# Substitutions in a nanobody against a Cellvibrionaceae helix-turn-helix regulator

The starting design was a 124-residue nanobody, modelled with its CDR2 and CDR3 loops against a helix-turn-helix transcriptional regulator from Cellvibrionaceae. All structures and binding changes described here were computed, not measured.

Target sequence, possibly one domain of the protein: MNFIERIKELCRLEDLSREDFAEMCGMRYTRINNVLNSRGHIRIDELEQIGNAFPEYKHWIVFGVELPEAGQISPMTKHESGNSH

Starting nanobody: QVQLQESGGGLVQAGGSLRLSCATSTHIPDNYAMAWFRQAPGKEREFVAVLLWALGLTDYANSVKNRFTISRDNAKNTVYLQMNSLKPEDTAVYYCAAGSYEYSLRRASDYDNWGQGTQVTVSS

Predicted structure:
């Protein structure tokens, strides 16, 4: 699962529109839409903004793997258990 | 094409330490990851550690966690691998690799630039 696929899956599991996602990250909708449609490369400052908006997913967003010992999980892990806390 | 040169390998006793360096001939693009891989005789090249250059974010193979540390010096365009508590199983040729951030960063196929390698030998 590459970076774009990870962001799309995050939005699906968190029930976020691209507009909601962009707002949470402090990014413009048109920028998010272009990146997710493969019409531009993610910039490093944008990657940092996305990671900061989802701090428990940051490691997975960046590297595609979890680090549970540091509290870093994925949306799949969070929603697989039905976590309500 | 980014040119990568490893140095710092050698012979060390088990329990010892070494620091490997990987210097580049040019500025490293902000979206690059720099990684260390290793290859023992008769084995496949395996992931050791990765650093996402601009953000300084890191990840490690489970076999080296808490013993190895990847770091960078932006001014020198150099990445380092500090190897502590070395074991005979760490004996391998260590390769520096570079690639753009677009995919999983733990596979050799994720990287398109490679150094020549430096030998690390850990004696019992």
């Amino acid at each position: 699962m590459n970076f774009i696929e990870r962001i799309k899956e995050l939005c699906r599991l968190e029930d976020l529109s691209r507009e909601d996602f962009a707002e949470m990250c402090g990014m413009r909708y048109t920028r998010i839409n272009n990146v997710l449609n493969s019409r531009g490369h993610i910039r490093i400052d944008e990657l940092e903004q996305i990671g900061n908006a989802f701090p428990e997913y940051k490691h997975w967003i960046v590297f595609g793997v979890e680090l549970p010992e540091a509290g870093q999980i994925s949306p799949m892990t969070k929603h697989e258990s039905g976590n309500s806390h | 094409q980014v040119q990568l040169q490893e140095s710092g390998g050698g012979l060390v006793q088990a329990g010892g330490s070494l620091r490997l360096s990987c210097a580049t001939s040019t500025h490293i693009p902000d979206n690059y990851a720099m990684a260390w891989f290793r290859q023992a005789p008769g084995k496949e090249r395996e992931f050791v550690a990765v650093l996402l250059w601009a953000l300084g974010l890191t990840d490690y193979a489970n076999s080296v966690k808490n013993r190895f540390t990847i770091s960078r010096d932006n001014a020198k365009n150099t990445v380092y691998l500090q190897m502590n508590s070395l074991k005979p199983e760490d004996t391998a040729v260590y390769y520096c690799a570079a690639g753009s951030y677009e995919y999983s960063l733990r596979r050799a196929s994720d990287y398109d630039n490679w150094g020549q390698g430096t030998q690390v030998t850990v004696s019992s």

Numbering runs sequentially along each chain, not by an antibody scheme. In CDR2, Val50, Ala54, Leu55 and Leu57 covered a largely hydrophobic, helical target surface that included Ile44, Val62 and Phe63, while Asp59 hydrogen-bonded to target His59. In CDR3, Tyr101, Leu105 and Arg106 lay against target Leu47, Phe63 and Val65, respectively. Framework Lys65 formed a salt bridge with target Glu69.

Each mutant was built from and compared with the baseline, the best design so far.

## L52V, L55K and T58Y

Binder Leu55 rested against target Ile44 and Glu48. Leu52 grazed target Leu47 and Val62, and Thr58 grazed target His59 and Phe63. With all three replaced, the modelled interaction became much weaker, and the mutant could not be placed reliably. A charged lysine beside target Ile44 may have been costly, though no substitution was isolated.

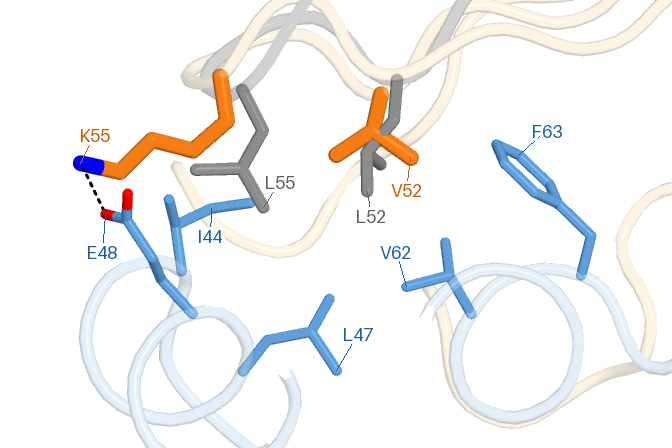
L55K and L52V near target Ile44, Leu47, Glu48, Val62 and Phe63, with old side chains gray, new ones orange and target residues blue. The close-ups each come from a single predicted structure, whose polar contacts are dashed; a bond that most other predictions lack is treated as absent in the text.

## L55V and Y101T

This pair changed binder Leu55, against target Ile44 and Glu48, and Tyr101, which touched target Leu47 and hydrogen-bonded to the backbone of target Val62. The modelled interaction weakened. No dependable pose emerged, but both shorter side chains may have left hydrophobic surface uncovered.

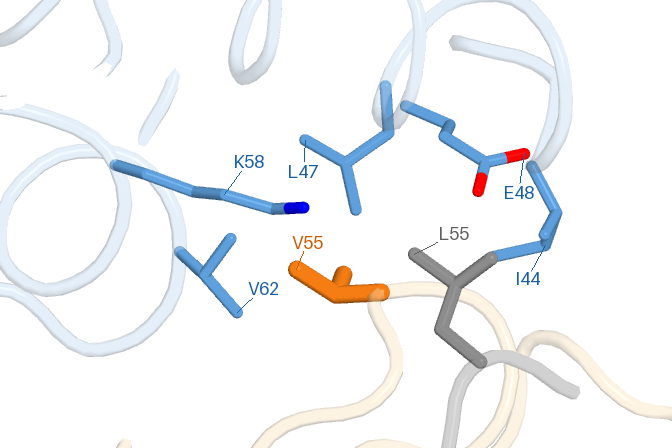
L55V, laid onto the earlier pose, near target Ile44, Leu47 and Glu48.

## D30G, Y101Q and Y103W

Binder Asp30 in CDR1 and Tyr103 in CDR3 only brushed target Ile44 and Asn2, respectively, whereas Tyr101 engaged target Leu47 and Val62. The result was a weaker modelled interaction and an uncertain placement. Polar glutamine might be a poor partner for target Leu47, but the other substitutions could also have contributed.

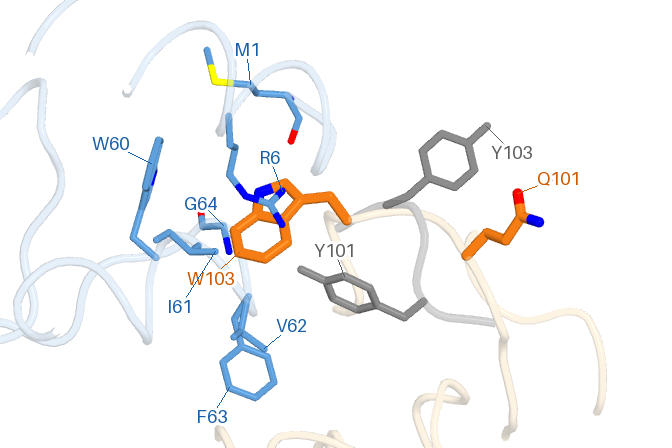
Y103W and Y101Q, laid onto the earlier pose, near target Met1, Arg6, Val62 and Phe63.

## D30W

Here binder Asp30, in marginal contact with target Ile44, was changed alone. Tryptophan weakened the modelled interaction and left the pose unresolved. So slight an original contact does not explain the loss.

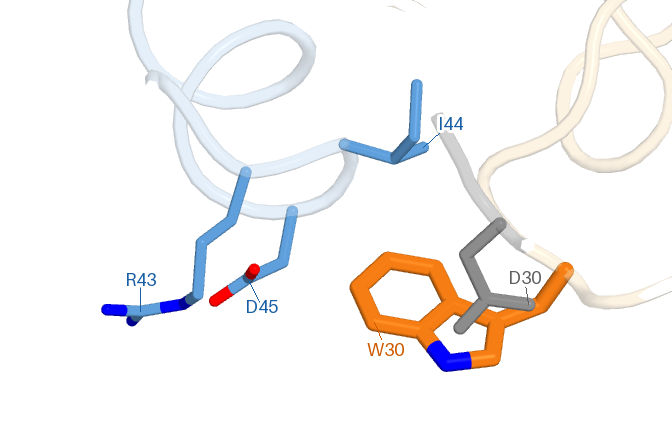
D30W beside target Arg43, Ile44 and Asp45.

## D59F and Y101H

Binder Asp59 hydrogen-bonded to target His59 and also lay against target Phe63, while Tyr101 met target Leu47 and Val62. The double mutant had a far weaker modelled interaction, with no trustworthy pose. Phenylalanine cannot reproduce the aspartate's hydrogen bond, and histidine is more polar than tyrosine, so either could have mattered.

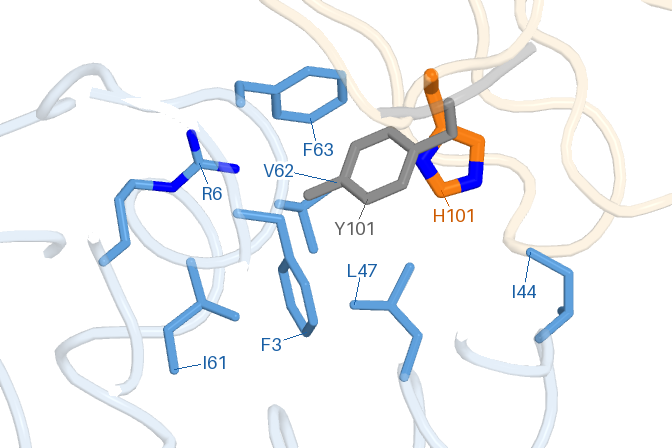
Y101H, laid onto the earlier pose, near target Leu47, Val62 and Phe63.

## Y101I and S104D

Binder Tyr101, with its contacts to target Leu47 and Val62, was replaced along with Ser104, which had no lasting target contact. The modelled interaction grew stronger, and this mutant became the baseline.

Ile101 gave up the hydrogen bond but nestled against target Ile42 and Leu47, while Asp104 made no consistent contact. Binder Glu102 now touched target Ile42 and hydrogen-bonded to its backbone, and binder Asp30 settled against target Ile44. A compact hydrophobe at position 101 plausibly helped seat CDR3, although a contribution from S104D could not be excluded.

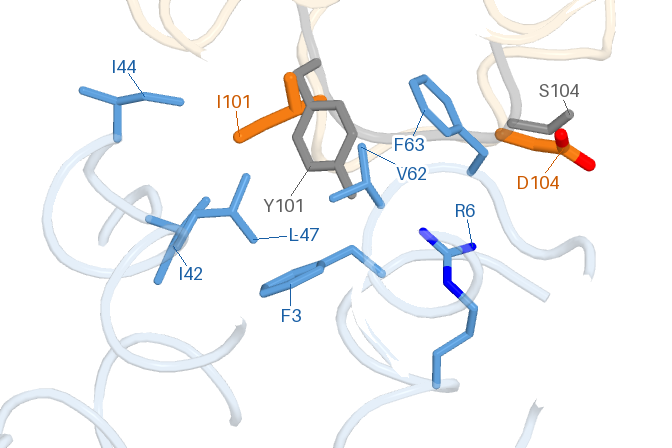
Y101I and S104D with target Ile42, Leu47 and Val62.

## L52S, A54L and E102P

In the new baseline, binder Leu52 and Ala54 both contacted target Ile44, and Glu102 hydrogen-bonded to target His41 and the Ile42 backbone. These substitutions greatly weakened the modelled interaction, leaving no reliable pose. Proline lacks both a carboxylate and a backbone NH, which may have undone the bonding to the target loop. The CDR2 changes could also have spoiled the fit around target Ile44.

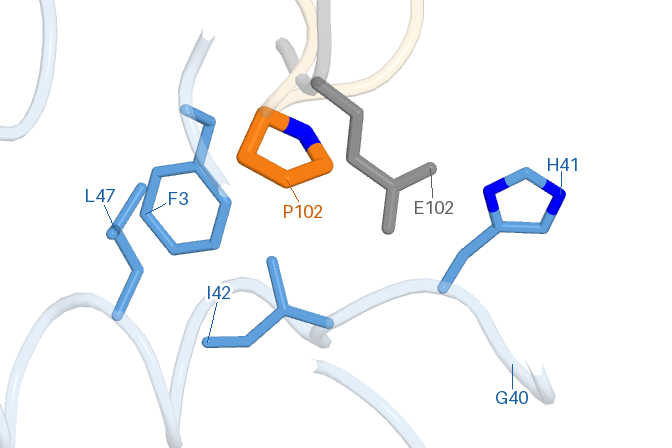
E102P near target Phe3, His41 and Ile42.

## L55I, D59V and E102T

Binder Leu55 touched target Ile44, Asp59 bonded to target His59, and Glu102 bonded to target His41 and Ile42. The modelled interaction was far weaker, and the binding position uncertain. Removing both carboxylates probably cost more than exchanging leucine for isoleucine, but the effects were not separated.

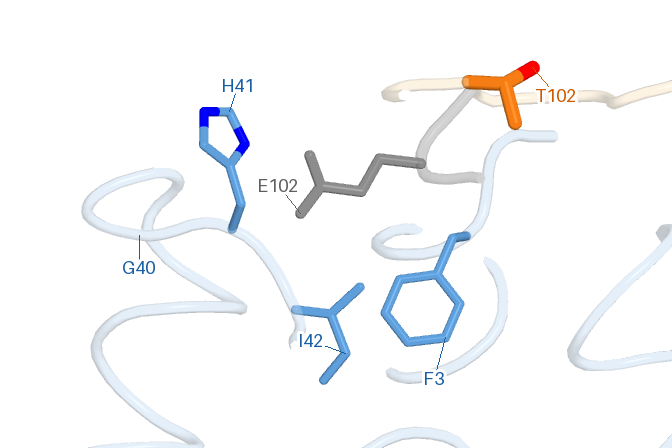
E102T, laid onto the earlier pose, near target Phe3, His41 and Ile42.

## D59F

This mutant changed only binder Asp59, the neighbour of target Phe63 and hydrogen-bond partner of target His59. That was enough to make the modelled interaction much weaker. Phe59 lay against target His59, Phe63 and Val65, and binder Leu52 gained contact with target Val62, but the hydrogen bond was gone. Extra nonpolar contact apparently could not replace a well-placed polar one.

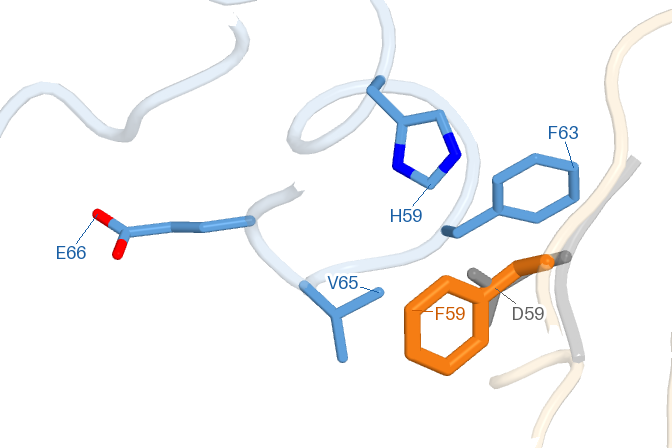
D59F beside target His59, Phe63 and Val65.

## D30F and D59W

Aromatic residues replaced binder Asp30, against target Ile44, and Asp59, against target His59 and Phe63. A large weakening of the modelled interaction followed.

Phe30 kept the contact with target Ile44. Trp59 reached target Val65 but lost the hydrogen bond to target His59, which bonded instead to the backbone of binder Thr58. Binder Leu52 shifted from target Ile44 to Val62, while binder Ile101 and Glu102 lost packing against target Ile42 and His41, respectively. The resemblance to D59F suggested that losing Asp59 was the main cost.

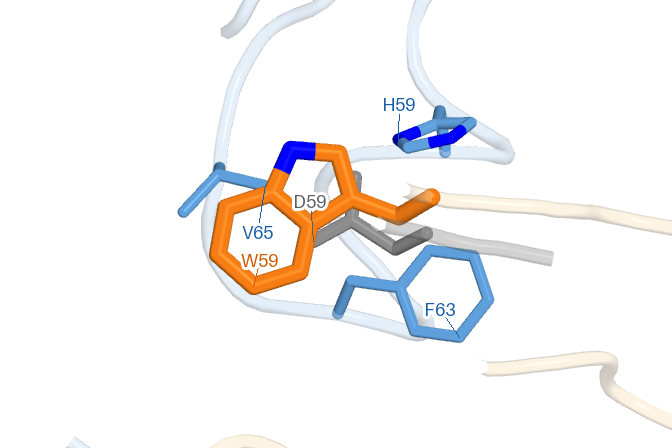
D59W beside target His59, Phe63 and Val65.

## L57E, T58A and L105W

Binder Leu57 and Leu105 both leaned on target Phe63, and Thr58 skimmed target His59 and Phe63. The modelled interaction weakened sharply, and no pose could be trusted. Bringing both a charge and a bulky ring to target Phe63 may have disrupted its hydrophobic surroundings.

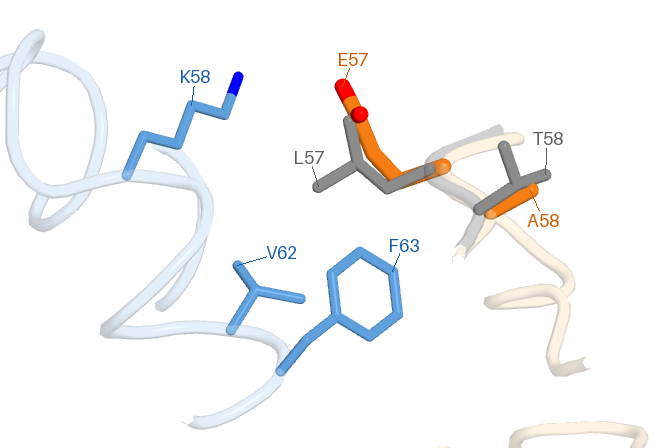
L57E and T58A near target Lys58, Val62 and Phe63.

## D59P

Proline took the place of binder Asp59, next to target His59 and Phe63. The modelled interaction was much weaker, with the placement in doubt. Like every other replacement here, proline removed the carboxylate that bonded to target His59, and it may also have distorted the backbone.

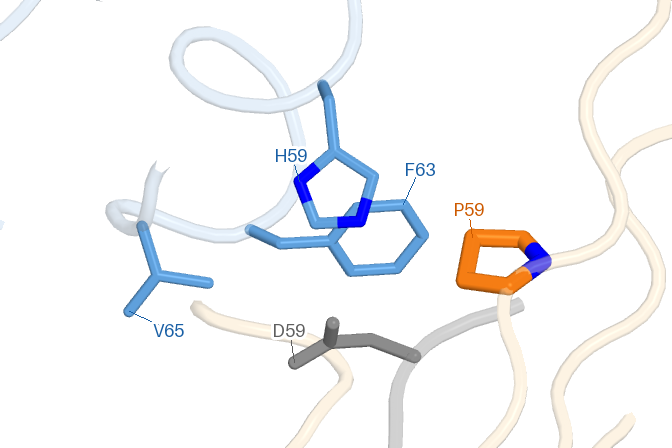
D59P near target His59, Phe63 and Val65.

## S100H

Binder Ser100 in CDR3 had no persistent contact with the target. Histidine strengthened the modelled interaction, and the baseline now carried Y101I, S104D and S100H. His100 rested against target His41, and binder Glu102 gained contact with target Phe3. The larger ring probably reached surface that serine could not, without displacing an existing contact.

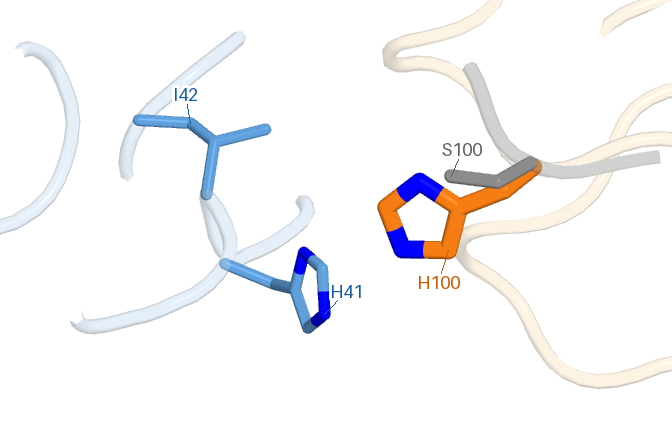
S100H beside target His41 and Ile42.

## L52W and L57F

Binder Leu52 touched target Ile44, and Leu57 touched target Val62 and Phe63. Enlarging both gave a much weaker modelled interaction and no convincing pose. Either ring, or the two together, may have crowded CDR2 against the target helices.

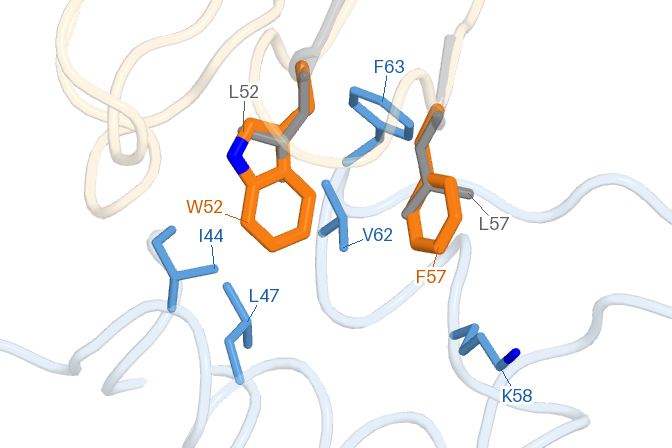
L52W and L57F near target Ile44, Leu47, Val62 and Phe63.

## L52V, L57P and E102R

Binder Leu52 and Leu57 covered target Ile44, Val62 and Phe63. Glu102 lay against target Phe3, His41 and Ile42 and hydrogen-bonded to each. In this mutant the modelled interaction became far weaker.

Val52 and Pro57 contacted only target Phe63. Arg102 kept the backbone bond to target Phe3 and the bond to target His41, but lost target Ile42. Reduced hydrophobic coverage and the charge reversal were both plausible causes.

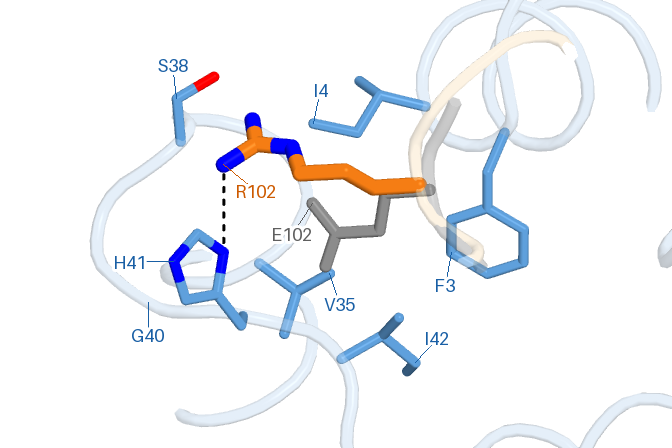
E102R near target Phe3, His41 and Ile42.

## L57F

Binder Leu57, against target Val62 and Phe63, was now replaced alone. The modelled interaction stayed about the same, so the baseline was kept.

Phe57 contacted target Lys58 and Phe63, while binder Leu52 moved from target Ile44 to Val62 and Phe63. The target Ile42 backbone gained a hydrogen bond from binder Asn31 and lost one from binder Glu102, so gains and losses seemed to cancel. Since this ring was tolerated, the earlier loss with L52W and L57F probably depended on the tryptophan.

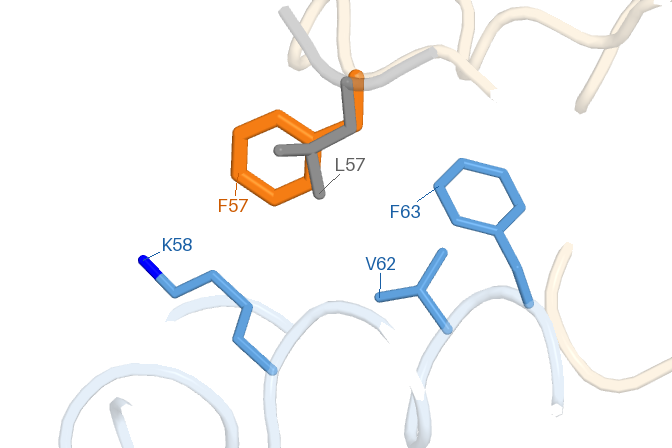
L57F beside target Lys58, Val62 and Phe63.

## L57Y, E102D and Y103R

Binder Leu57 contacted target Val62 and Phe63, and Glu102 bonded to target Phe3, His41 and Ile42. Tyr103 only grazed target Asn2, Phe3 and Arg6. Together the substitutions made the modelled interaction stronger, and all three entered the baseline.

Tyr57 lay against target Lys58 and Phe63 and hydrogen-bonded to target Glu48 and Lys58. Asp102 retained the glutamate's hydrogen bonds, and Arg103 remained peripheral. Binder Leu52 and Asn31 changed contacts as they had with L57F. The tyrosine hydroxyl, which phenylalanine lacks, was a likely source of the gain, though it was not isolated.

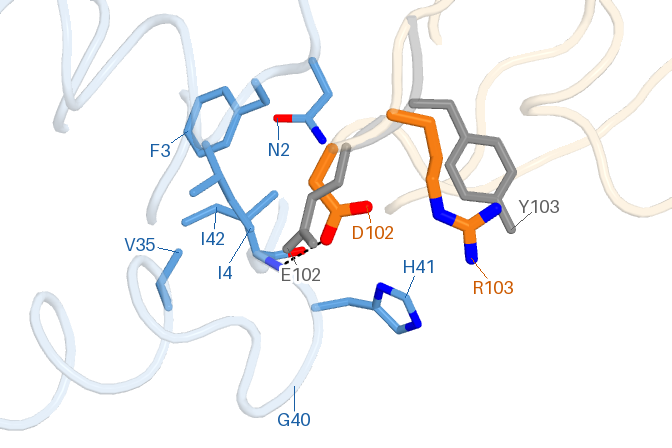
E102D and Y103R near target Asn2, Phe3, His41 and Ile42.

## L105W

Binder Leu105 sat against target Phe63. With tryptophan there, the modelled interaction was much weaker. Trp105 still touched target Phe63, and binder Asn31 reached target Ile44, but binder Val50, Leu52 and Ala54 lost contact with target Phe63, Val62 and Ile44, respectively. The large ring seemed to have pushed part of CDR2 away.

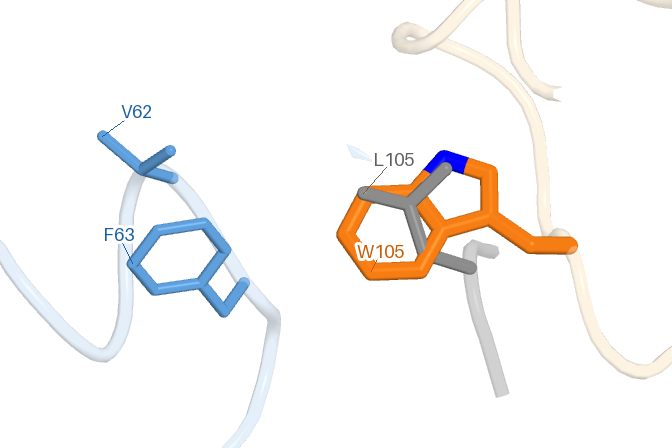
L105W beside target Val62 and Phe63.

## The resulting nanobody

The best design carried L57Y, S100H, Y101I, E102D, Y103R and S104D. Its modelled interaction was far stronger than that of the starting design, and its interface was predicted with confidence. In this model, binder His100 also hydrogen-bonded to target His41, and binder Asp104 to the backbone of target Met1.

Final sequence: QVQLQESGGGLVQAGGSLRLSCATSTHIPDNYAMAWFRQAPGKEREFVAVLLWALGYTDYANSVKNRFTISRDNAKNTVYLQMNSLKPEDTAVYYCAAGHIDRDLRRASDYDNWGQGTQVTVSS

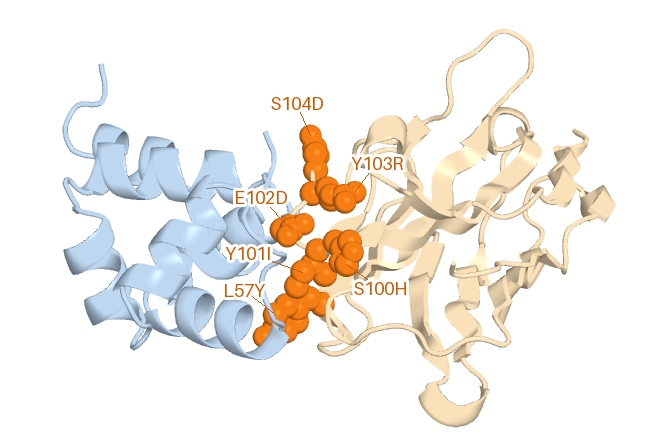
The final complex, with the target pale blue, the binder pale orange and the substituted side chains as orange spheres.

## What this target wants from a binder

The predictions favored small to medium hydrophobes over target Ile44, Leu47, Val62 and Phe63, supplied by binder Val50, Leu52, Ala54, Leu55, Ile101 and Leu105. Around that core, they favored specific polar partners: Asp59 for target His59, Tyr57 for target Glu48 and Lys58, and histidine at 100 with an acidic residue at 102 for the target's His41 and Ile42 loop. The contacts of binder Lys65 and Arg106 with target Glu69 and Val65 were retained but never tested.

The clearest changes to avoid, each predicted to weaken binding on its own, were replacing binder Asp59 and putting tryptophan at binder position 105 or 30. Changes to binder Leu52 or Leu55, polar replacements at 101 and loss of the acid at 102 also fared poorly, though only ever in combinations. Overall, the predictions favored extending the edges of the interface while preserving its close hydrophobic fit and key hydrogen bonds.